# Substitutions in a nanobody modelled against a Dialister DUF739 domain-containing protein

Target, the DUF739 domain-containing protein from Dialister: MEFDYSTLRGRIREKFGTEGNFASAIGMNPSTLSQKLSNKLEFSQEDILASMKALDAGSDCIVPYFFTQKIAN

Starting nanobody (residues numbered sequentially along the chain): QVKLQESGGGLVQPGGSLRLSCASSVPVSSIILIGWYRQAPGKQRELVAGITGAGGTLYADSVKGRFTISRDDAKNTVFLQMNSLTTEDTAVYYCNAWYFARGTLGRYWGQGTQVTVSS

Here is the predicted structure of the unmutated complex.
Amino acid sequence: MEFDYSTLRGRIREKFGTEGNFASAIGMNPSTLSQKLSNKLEFSQEDILASMKALDAGSDCIVPYFFTQKIAN
Amino acid sequence: QVKLQESGGGLVQPGGSLRLSCASSVPVSSIILIGWYRQAPGKQRELVAGITGAGGTLYADSVKGRFTISRDDAKNTVFLQMNSLTTEDTAVYYCNAWYFARGTLGRYWGQGTQVTVSS
Repeated sequence: MEFDYSTLRGRIREKFGTEGNFASAIGMNPSTLSQKLSNKLEFSQEDILASMKALDAGSDCIVPYFFTQKIAN
Repeated sequence: QVKLQESGGGLVQPGGSLRLSCASSVPVSSIILIGWYRQAPGKQRELVAGITGAGGTLYADSVKGRFTISRDDAKNTVFLQMNSLTTEDTAVYYCNAWYFARGTLGRYWGQGTQVTVSS
């Protein structure tokens, strides 16, 4: 799956400092989060909802954070 | 609630073609991501192709160049044109949609359509 998570990663670093801190905040194993952010696993519906709550993000962030297509060469 | 209905599956010889359809109960242009997963016996369900509300397309590496996803907004339908089929493409194909409405993000699945590629 080829999604670009750079905007999400940027917001995670801004609010939580590390992806590990973010993983803890949403009840996810840090290695599992790493696999999802590298397109090796998909985010579930529950993952996205927990992420949005932890980031205090509005619905307008759903597409930019989770459904931005990676530009392929 | 989004209802998705697949059609177009069947039996085809290697090298043949099929076209799958997925009819949606909501406008396909309002769906965040709609597309096709497939599941072969004993394997995990995998993404095949997807199309976003903005029209961007996504493909699994195994189908690039052979499969084409498209949509017809007037018919509220997404199509998967499958060419140069091989036995490795044999699976149940599921339509899937990510849809946000009324403060709720949902993920919806069709019932699946069987594609069998056999000589």

All structures and binding outcomes described here were predicted computationally, and none was measured.

1. Trp98Ile was predicted to diminish binding greatly relative to the starting design. In the binder's CDR3, Trp98 had rested against target Gln45, Ile48 and Phe67, whereas the variant could not be placed reliably on the target. The smaller, branched isoleucine probably could not cover the same surface as the broad indole ring. The starting design remained the current lead.

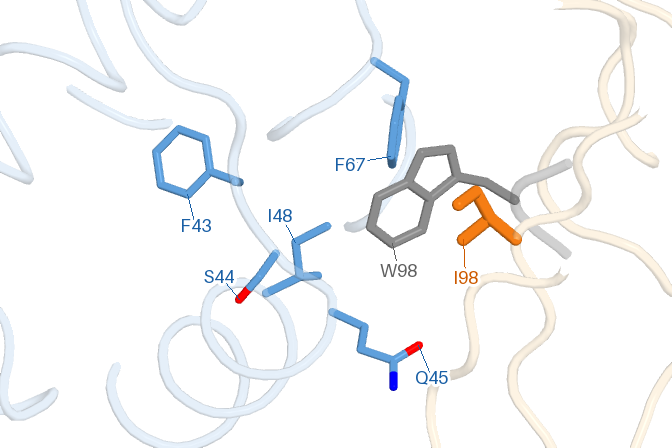
Trp98Ile with target Gln45, Ile48, Phe67 and neighbors, showing the old side chain in gray, the new one in orange and target residues in blue. Throughout, dashed lines are the polar contacts of just the one model drawn; some don't hold up in repeat predictions, and the text doesn't count them.

2. Leu33Phe+Arg107Gly lowered predicted affinity and was not kept. In CDR1, Phe33 retained the leucine's contact with target Phe67 but exchanged target Phe3 for Val63. Gly107 preserved a backbone hydrogen bond to target Gln45 but lost the arginine's salt bridge to target Glu42. The binder also shifted, and its Tyr37 stopped hydrogen bonding to that glutamate. Removing the side chain at 107 with nothing in its place may have been costly, although the substitutions were not tested separately.

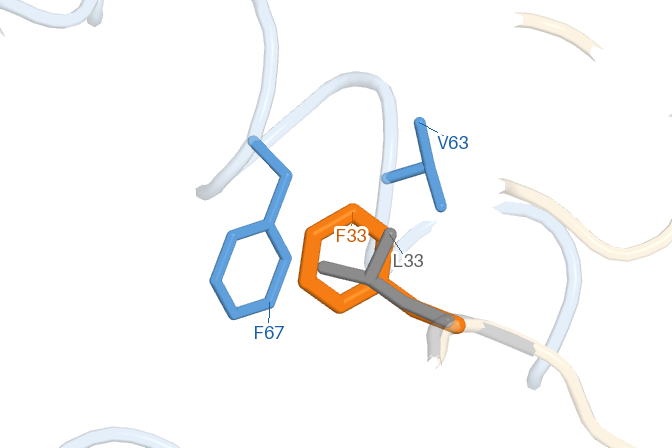
Leu33Phe with target Val63 and Phe67, the old binder superimposed on the new pose.

3. Thr104Pro was strongly disfavored by the calculation, and the current lead was unchanged. Thr104 in CDR3 had made no persistent target contact, and the proline only grazed target Leu49. Elsewhere, binder Ile32 moved from target Val63 and Phe67 to Ile62, binder Tyr37 lost its packing against target Glu42, and binder Leu47 and Thr52 gained contacts. Proline restricts the backbone, so it may have acted indirectly through loop shape.

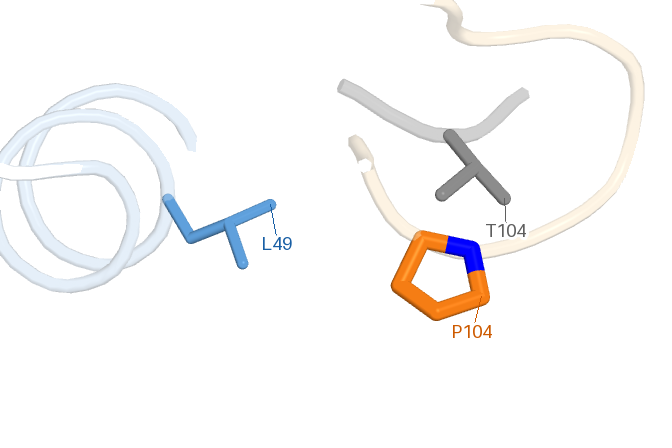
Thr104Pro with target Leu49.

4. Thr104Pro+Arg107Tyr raised predicted affinity and became the current lead. Position 107 gave up its salt bridge and backbone hydrogen bond, and the tyrosine instead lay against target Gln45, Glu46 and Leu49, while Pro104 made no lasting contact. As the binder shifted, its Tyr37 switched hydrogen-bond partner from target Glu42 to Gln45, its Leu47 reached target Phe67, and its Tyr59 gained a backbone hydrogen bond to target Gln69. Comparison with variant 3 attributed the gain to Arg107Tyr, at least alongside Pro104. An aromatic ring plausibly suited this helix by covering the leucine and the aliphatic parts of its polar neighbors.

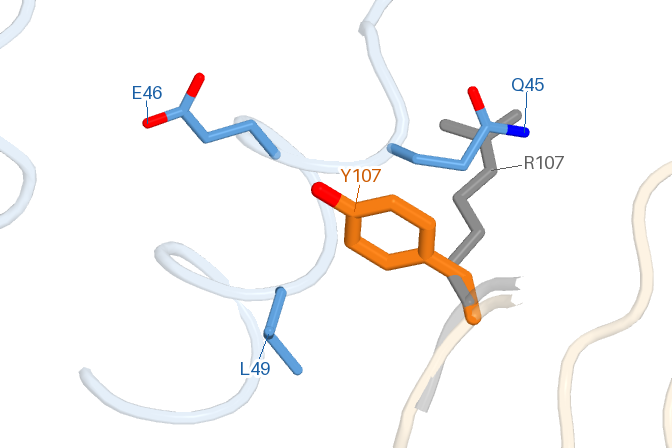
Arg107Tyr with target Gln45, Glu46 and Leu49, the old binder superimposed on the new pose.

5. Tyr59Trp left predicted affinity essentially unchanged and was not adopted. Both residues at this CDR2 position formed the backbone hydrogen bond to target Gln69. A main-chain interaction need not depend on the side chain, which probably explains why another aromatic residue was tolerated.

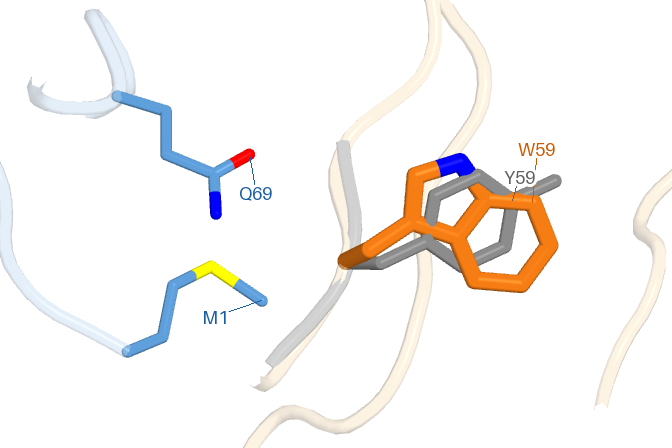
Tyr59Trp with target Met1 and Gln69.

6. With Phe100Leu+Tyr107His, predicted affinity decreased sharply, and the variant was discarded. In the current lead, binder Phe100 had contacted target Ser59, and binder Tyr107 had covered target Gln45, Glu46 and Leu49. The variant gave no dependable model of the complex. Shrinking both CDR3 side chains may have removed too much packing, but their separate effects could not be resolved.

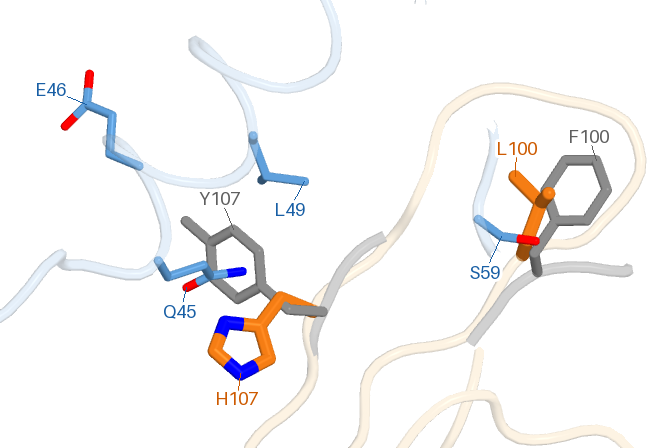
Phe100Leu+Tyr107His with target Gln45, Glu46, Leu49 and Ser59.

7. Thr52Val+Trp98Val had far lower predicted affinity than the current lead and was set aside. Thr52 in CDR2 had only brushed target Val63, whereas binder Trp98 had been seated among target Gln45, Ile48, Leu49 and Ile62. The variant's position on the target was uncertain. Loss of the indole was the likelier cause, in keeping with variant 1, although a contribution from Thr52Val could not be excluded.

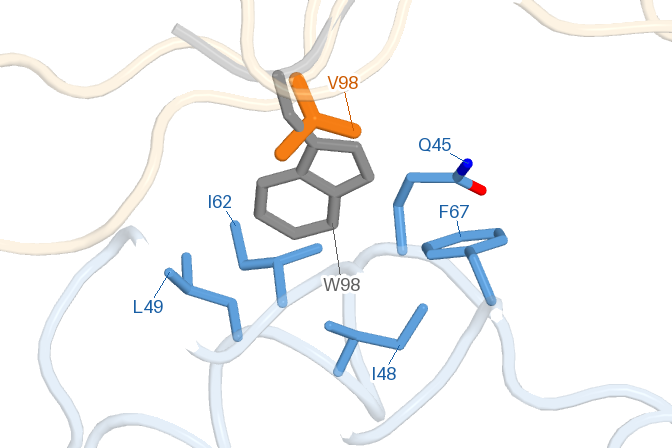
Trp98Val with target Gln45, Ile48, Leu49, Ile62 and Phe67, the variant superimposed on the earlier design's pose.

8. Trp98Tyr was heavily disfavored by the calculation and was not retained. The tyrosine kept contact with target Gln45, Ile48 and Ile62, hydrogen bonded to the glutamine, and traded target Leu49 for Phe67. However, binder Tyr37 lost its hydrogen bond to target Gln45, binder Asn96 lost its packing there, and binder Ala60 parted from target Met1. Aromatic character and a new hydrogen bond were apparently insufficient, suggesting that the size and shape of tryptophan also supported the surrounding contacts.

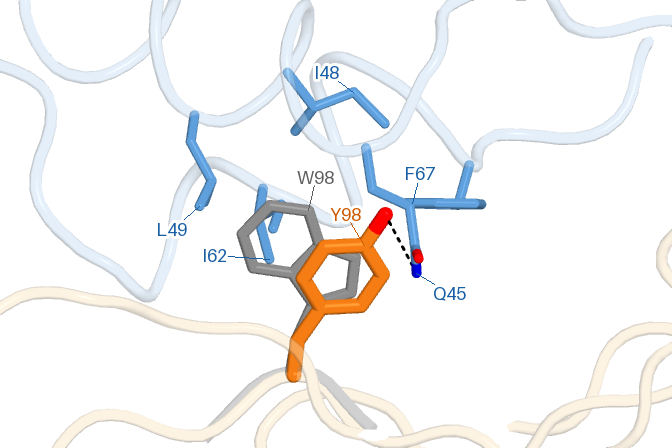
Trp98Tyr with target Gln45, Ile48, Leu49, Ile62 and Phe67.

9. Gly106Asn was predicted to boost binding and joined Pro104 and Tyr107 in the current lead. The CDR3 glycine had no consistent target contact. The asparagine lightly touched target Leu49, while neighboring binder Leu105 lost its contact with that residue. These small changes did not explain the gain, although replacing a flexible glycine may have steadied the loop.

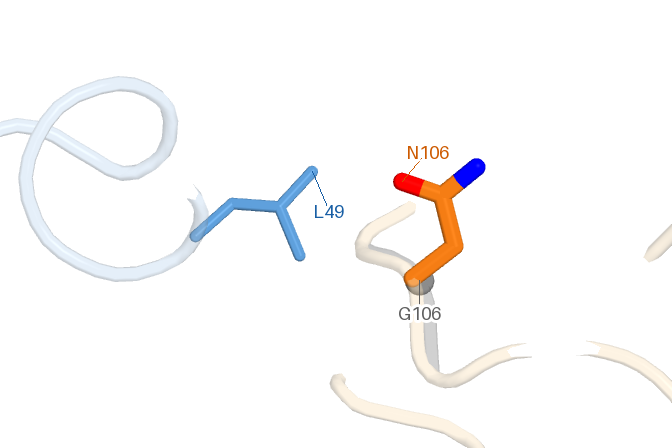
Gly106Asn with target Leu49.

10. For Ile32Ala+Leu58Phe, predicted affinity was lower, and the current lead stood. Binder Ile32 had skimmed target Ser59, Ile62 and Val63, and alanine no longer reached the serine. In CDR2, Phe58 added target Phe3 and Phe67 to the leucine's contacts with Met1 and Gln69. Meanwhile, binder Leu105 moved from target Ile62 to Ser59. The wider contact at 58 may have been outweighed by poorer hydrophobic packing elsewhere, but neither substitution could be singled out.

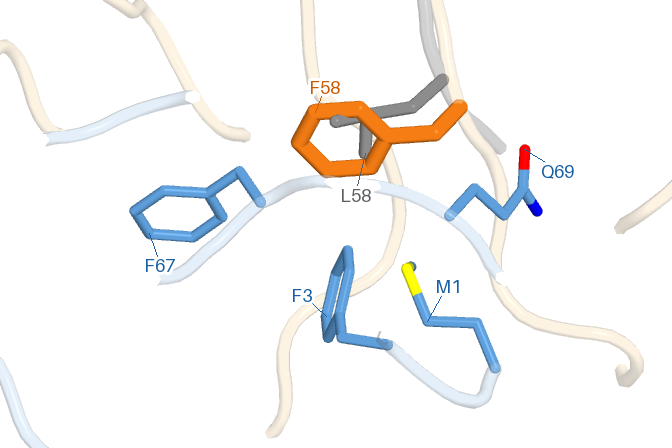
Leu58Phe with target Met1, Phe3, Phe67 and Gln69.

11. Leu58Met was neither favored nor disfavored by the calculation, so leucine was retained. The methionine kept contact with target Met1, gained target Phe3 and Phe67, and lost target Gln69. This flexible, nonpolar side chain seemed to suit the largely hydrophobic patch about as well as leucine did.

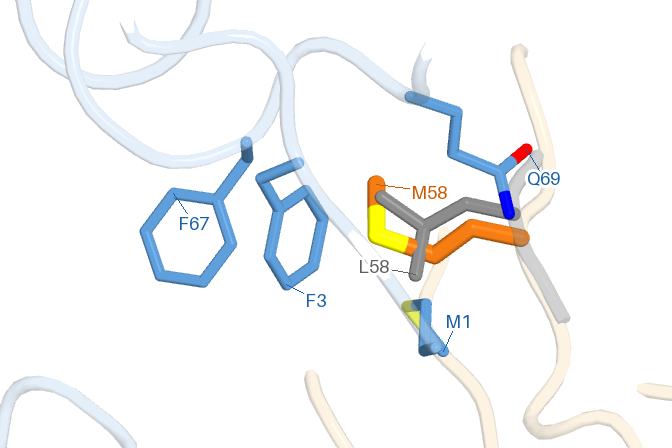
Leu58Met with target Met1, Phe3, Phe67 and Gln69.

12. Leu33Arg+Trp98Phe caused a large decrease in predicted affinity and was rejected. Binder Leu33 had leaned on target Phe67, and binder Trp98 on target Gln45, Ile48, Leu49 and Ile62. No reliable arrangement emerged for the variant. The smaller ring at 98 fitted the pattern of earlier losses there, while a charged arginine beside the target phenylalanine could have added a penalty of its own.

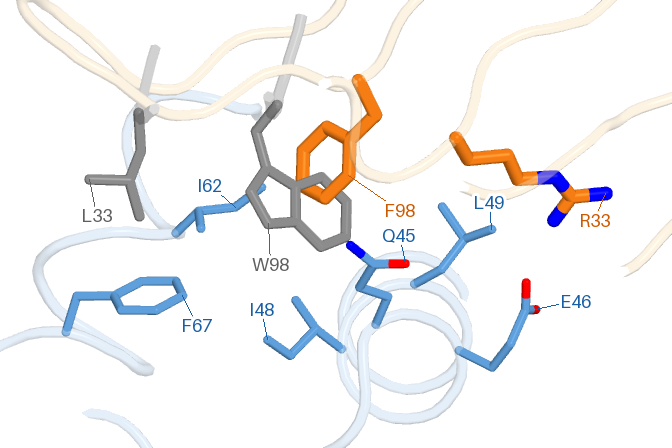
Leu33Arg+Trp98Phe with target Gln45, Glu46, Ile48, Leu49, Ile62 and Phe67.

13. Leu33Tyr+Phe100His was predicted to diminish binding severely and was not carried forward. The original binder residues had met target Phe67 and Ser59, respectively, but the variant was modelled with too little certainty to assign contacts. Both substitutions introduced polar groups in place of nonpolar ones, and tyrosine also added bulk. Either could have disturbed the fit, even with binder Trp98 intact.

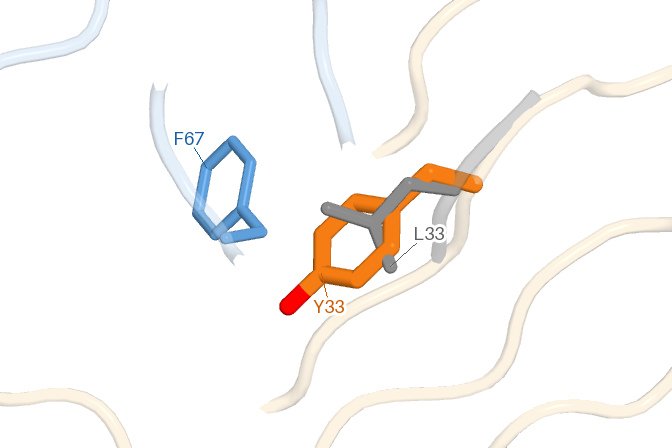
Leu33Tyr with target Phe67, the variant superimposed on the earlier design's pose.

14. Tyr99Phe+Phe100Leu gave lower predicted affinity and did not replace the current lead. Neither residue at binder position 99 engaged the target steadily. Leu100 made only glancing contact with target Ser59, where phenylalanine had packed, and binder Leu105 regained target Leu49. Reduced contact at 100 was a plausible cause, though the missing hydroxyl at 99 might also have mattered. The milder loss than in variant 6, which shared Phe100Leu, hinted that Tyr107His had contributed there.

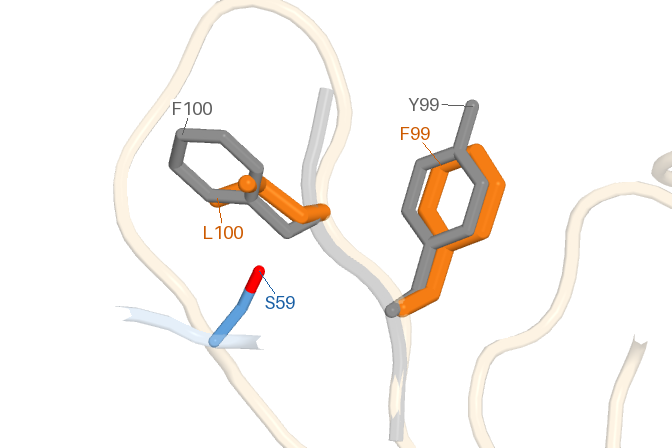
Tyr99Phe+Phe100Leu with target Ser59.

15. With Ile32Val+Tyr107Ser, predicted affinity was much lower, and both substitutions were dropped. Ser107 still met target Gln45 but lacked the tyrosine's reach to Glu46 and Leu49. Val32 retained only a marginal contact with target Ser59, and binder Leu105 exchanged target Met52 for Ser59. Because position 32 had been peripheral, loss of the ring at 107 was the more probable explanation, although it was not tested alone.

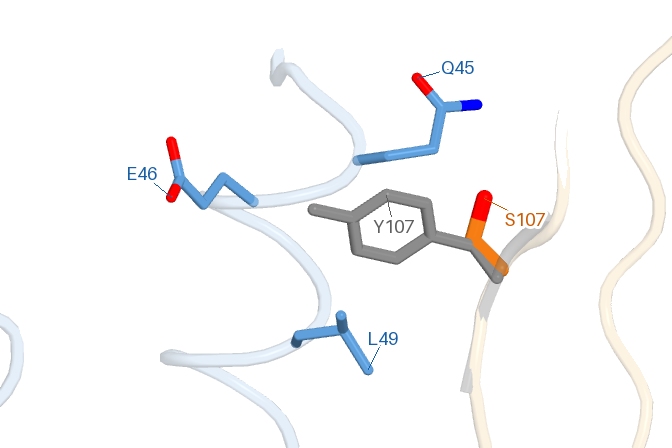
Tyr107Ser with target Gln45, Glu46 and Leu49.

16. Leu105Gly+Asn106Thr was disfavored by the calculation by a wide margin, leaving the current lead in place. Binder Leu105 had nestled against target Met52 and Ile62, and binder Asn106 had just reached target Leu49. The variant had no well-defined placement. Glycine removed a hydrophobic side chain and may have loosened CDR3, but its effect could not be separated from that of the branched threonine.

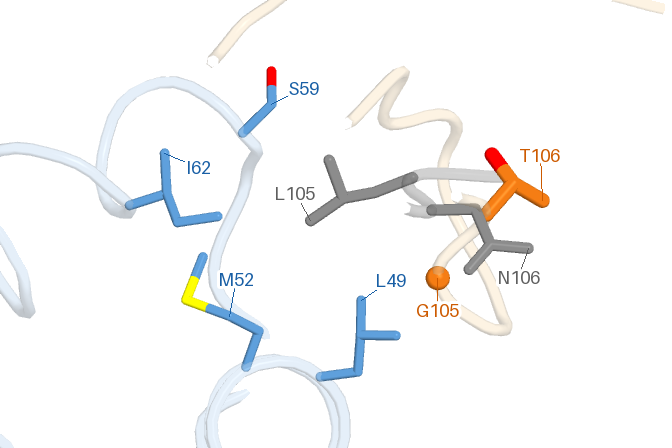
Leu105Gly+Asn106Thr with target Leu49, Met52, Ser59 and Ile62.

The best design overall was variant 9, which carried Thr104Pro+Gly106Asn+Arg107Tyr. Its predicted affinity was far higher than that of the starting nanobody, and its interface was modelled with confidence.

Final sequence: QVKLQESGGGLVQPGGSLRLSCASSVPVSSIILIGWYRQAPGKQRELVAGITGAGGTLYADSVKGRFTISRDDAKNTVFLQMNSLTTEDTAVYYCNAWYFARGPLNYYWGQGTQVTVSS

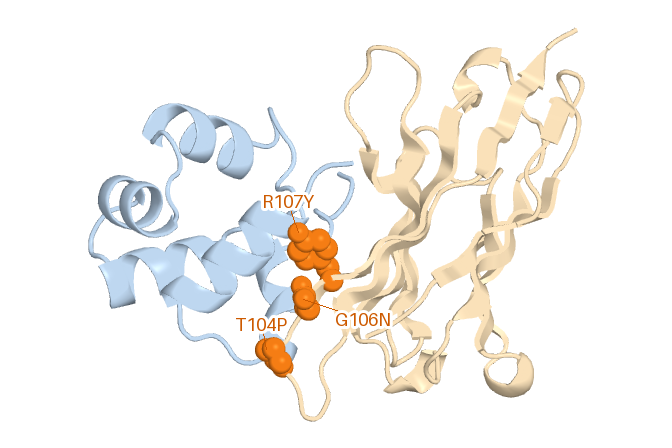
The whole final complex, with the target in pale blue, the binder in pale orange and side chains that differ from the start as orange spheres.

Against this target, the predictions favored large aromatic and hydrophobic CDR3 side chains laid across the helices. The clearest preference was for binder Trp98, against target Gln45, Ile48, Leu49 and Ile62. It was accompanied by binder Tyr107 over target Gln45, Glu46 and Leu49, binder Leu105 against target Met52 and Ile62, and binder Phe100 at target Ser59. Asparagine was preferred to glycine at 106, while Pro104 appeared in favored designs only together with Tyr107.

Around this core, the favored model had binder Tyr37 and Asn96 hydrogen bonding to target Gln45, with binder Trp109 packed alongside. Binder Leu33, Leu47, Leu58 and Ala60 supplied nonpolar surface for the target loops around Met1, Phe67 and Gln69. Methionine at binder position 58 and tryptophan at 59 were tolerated without predicted benefit. The calculations argued against replacing Trp98, even with another aromatic residue. On the less direct evidence of paired substitutions, they also disfavored smaller side chains at binder positions 32, 100, 105 and 107, and bulky or charged ones at 33.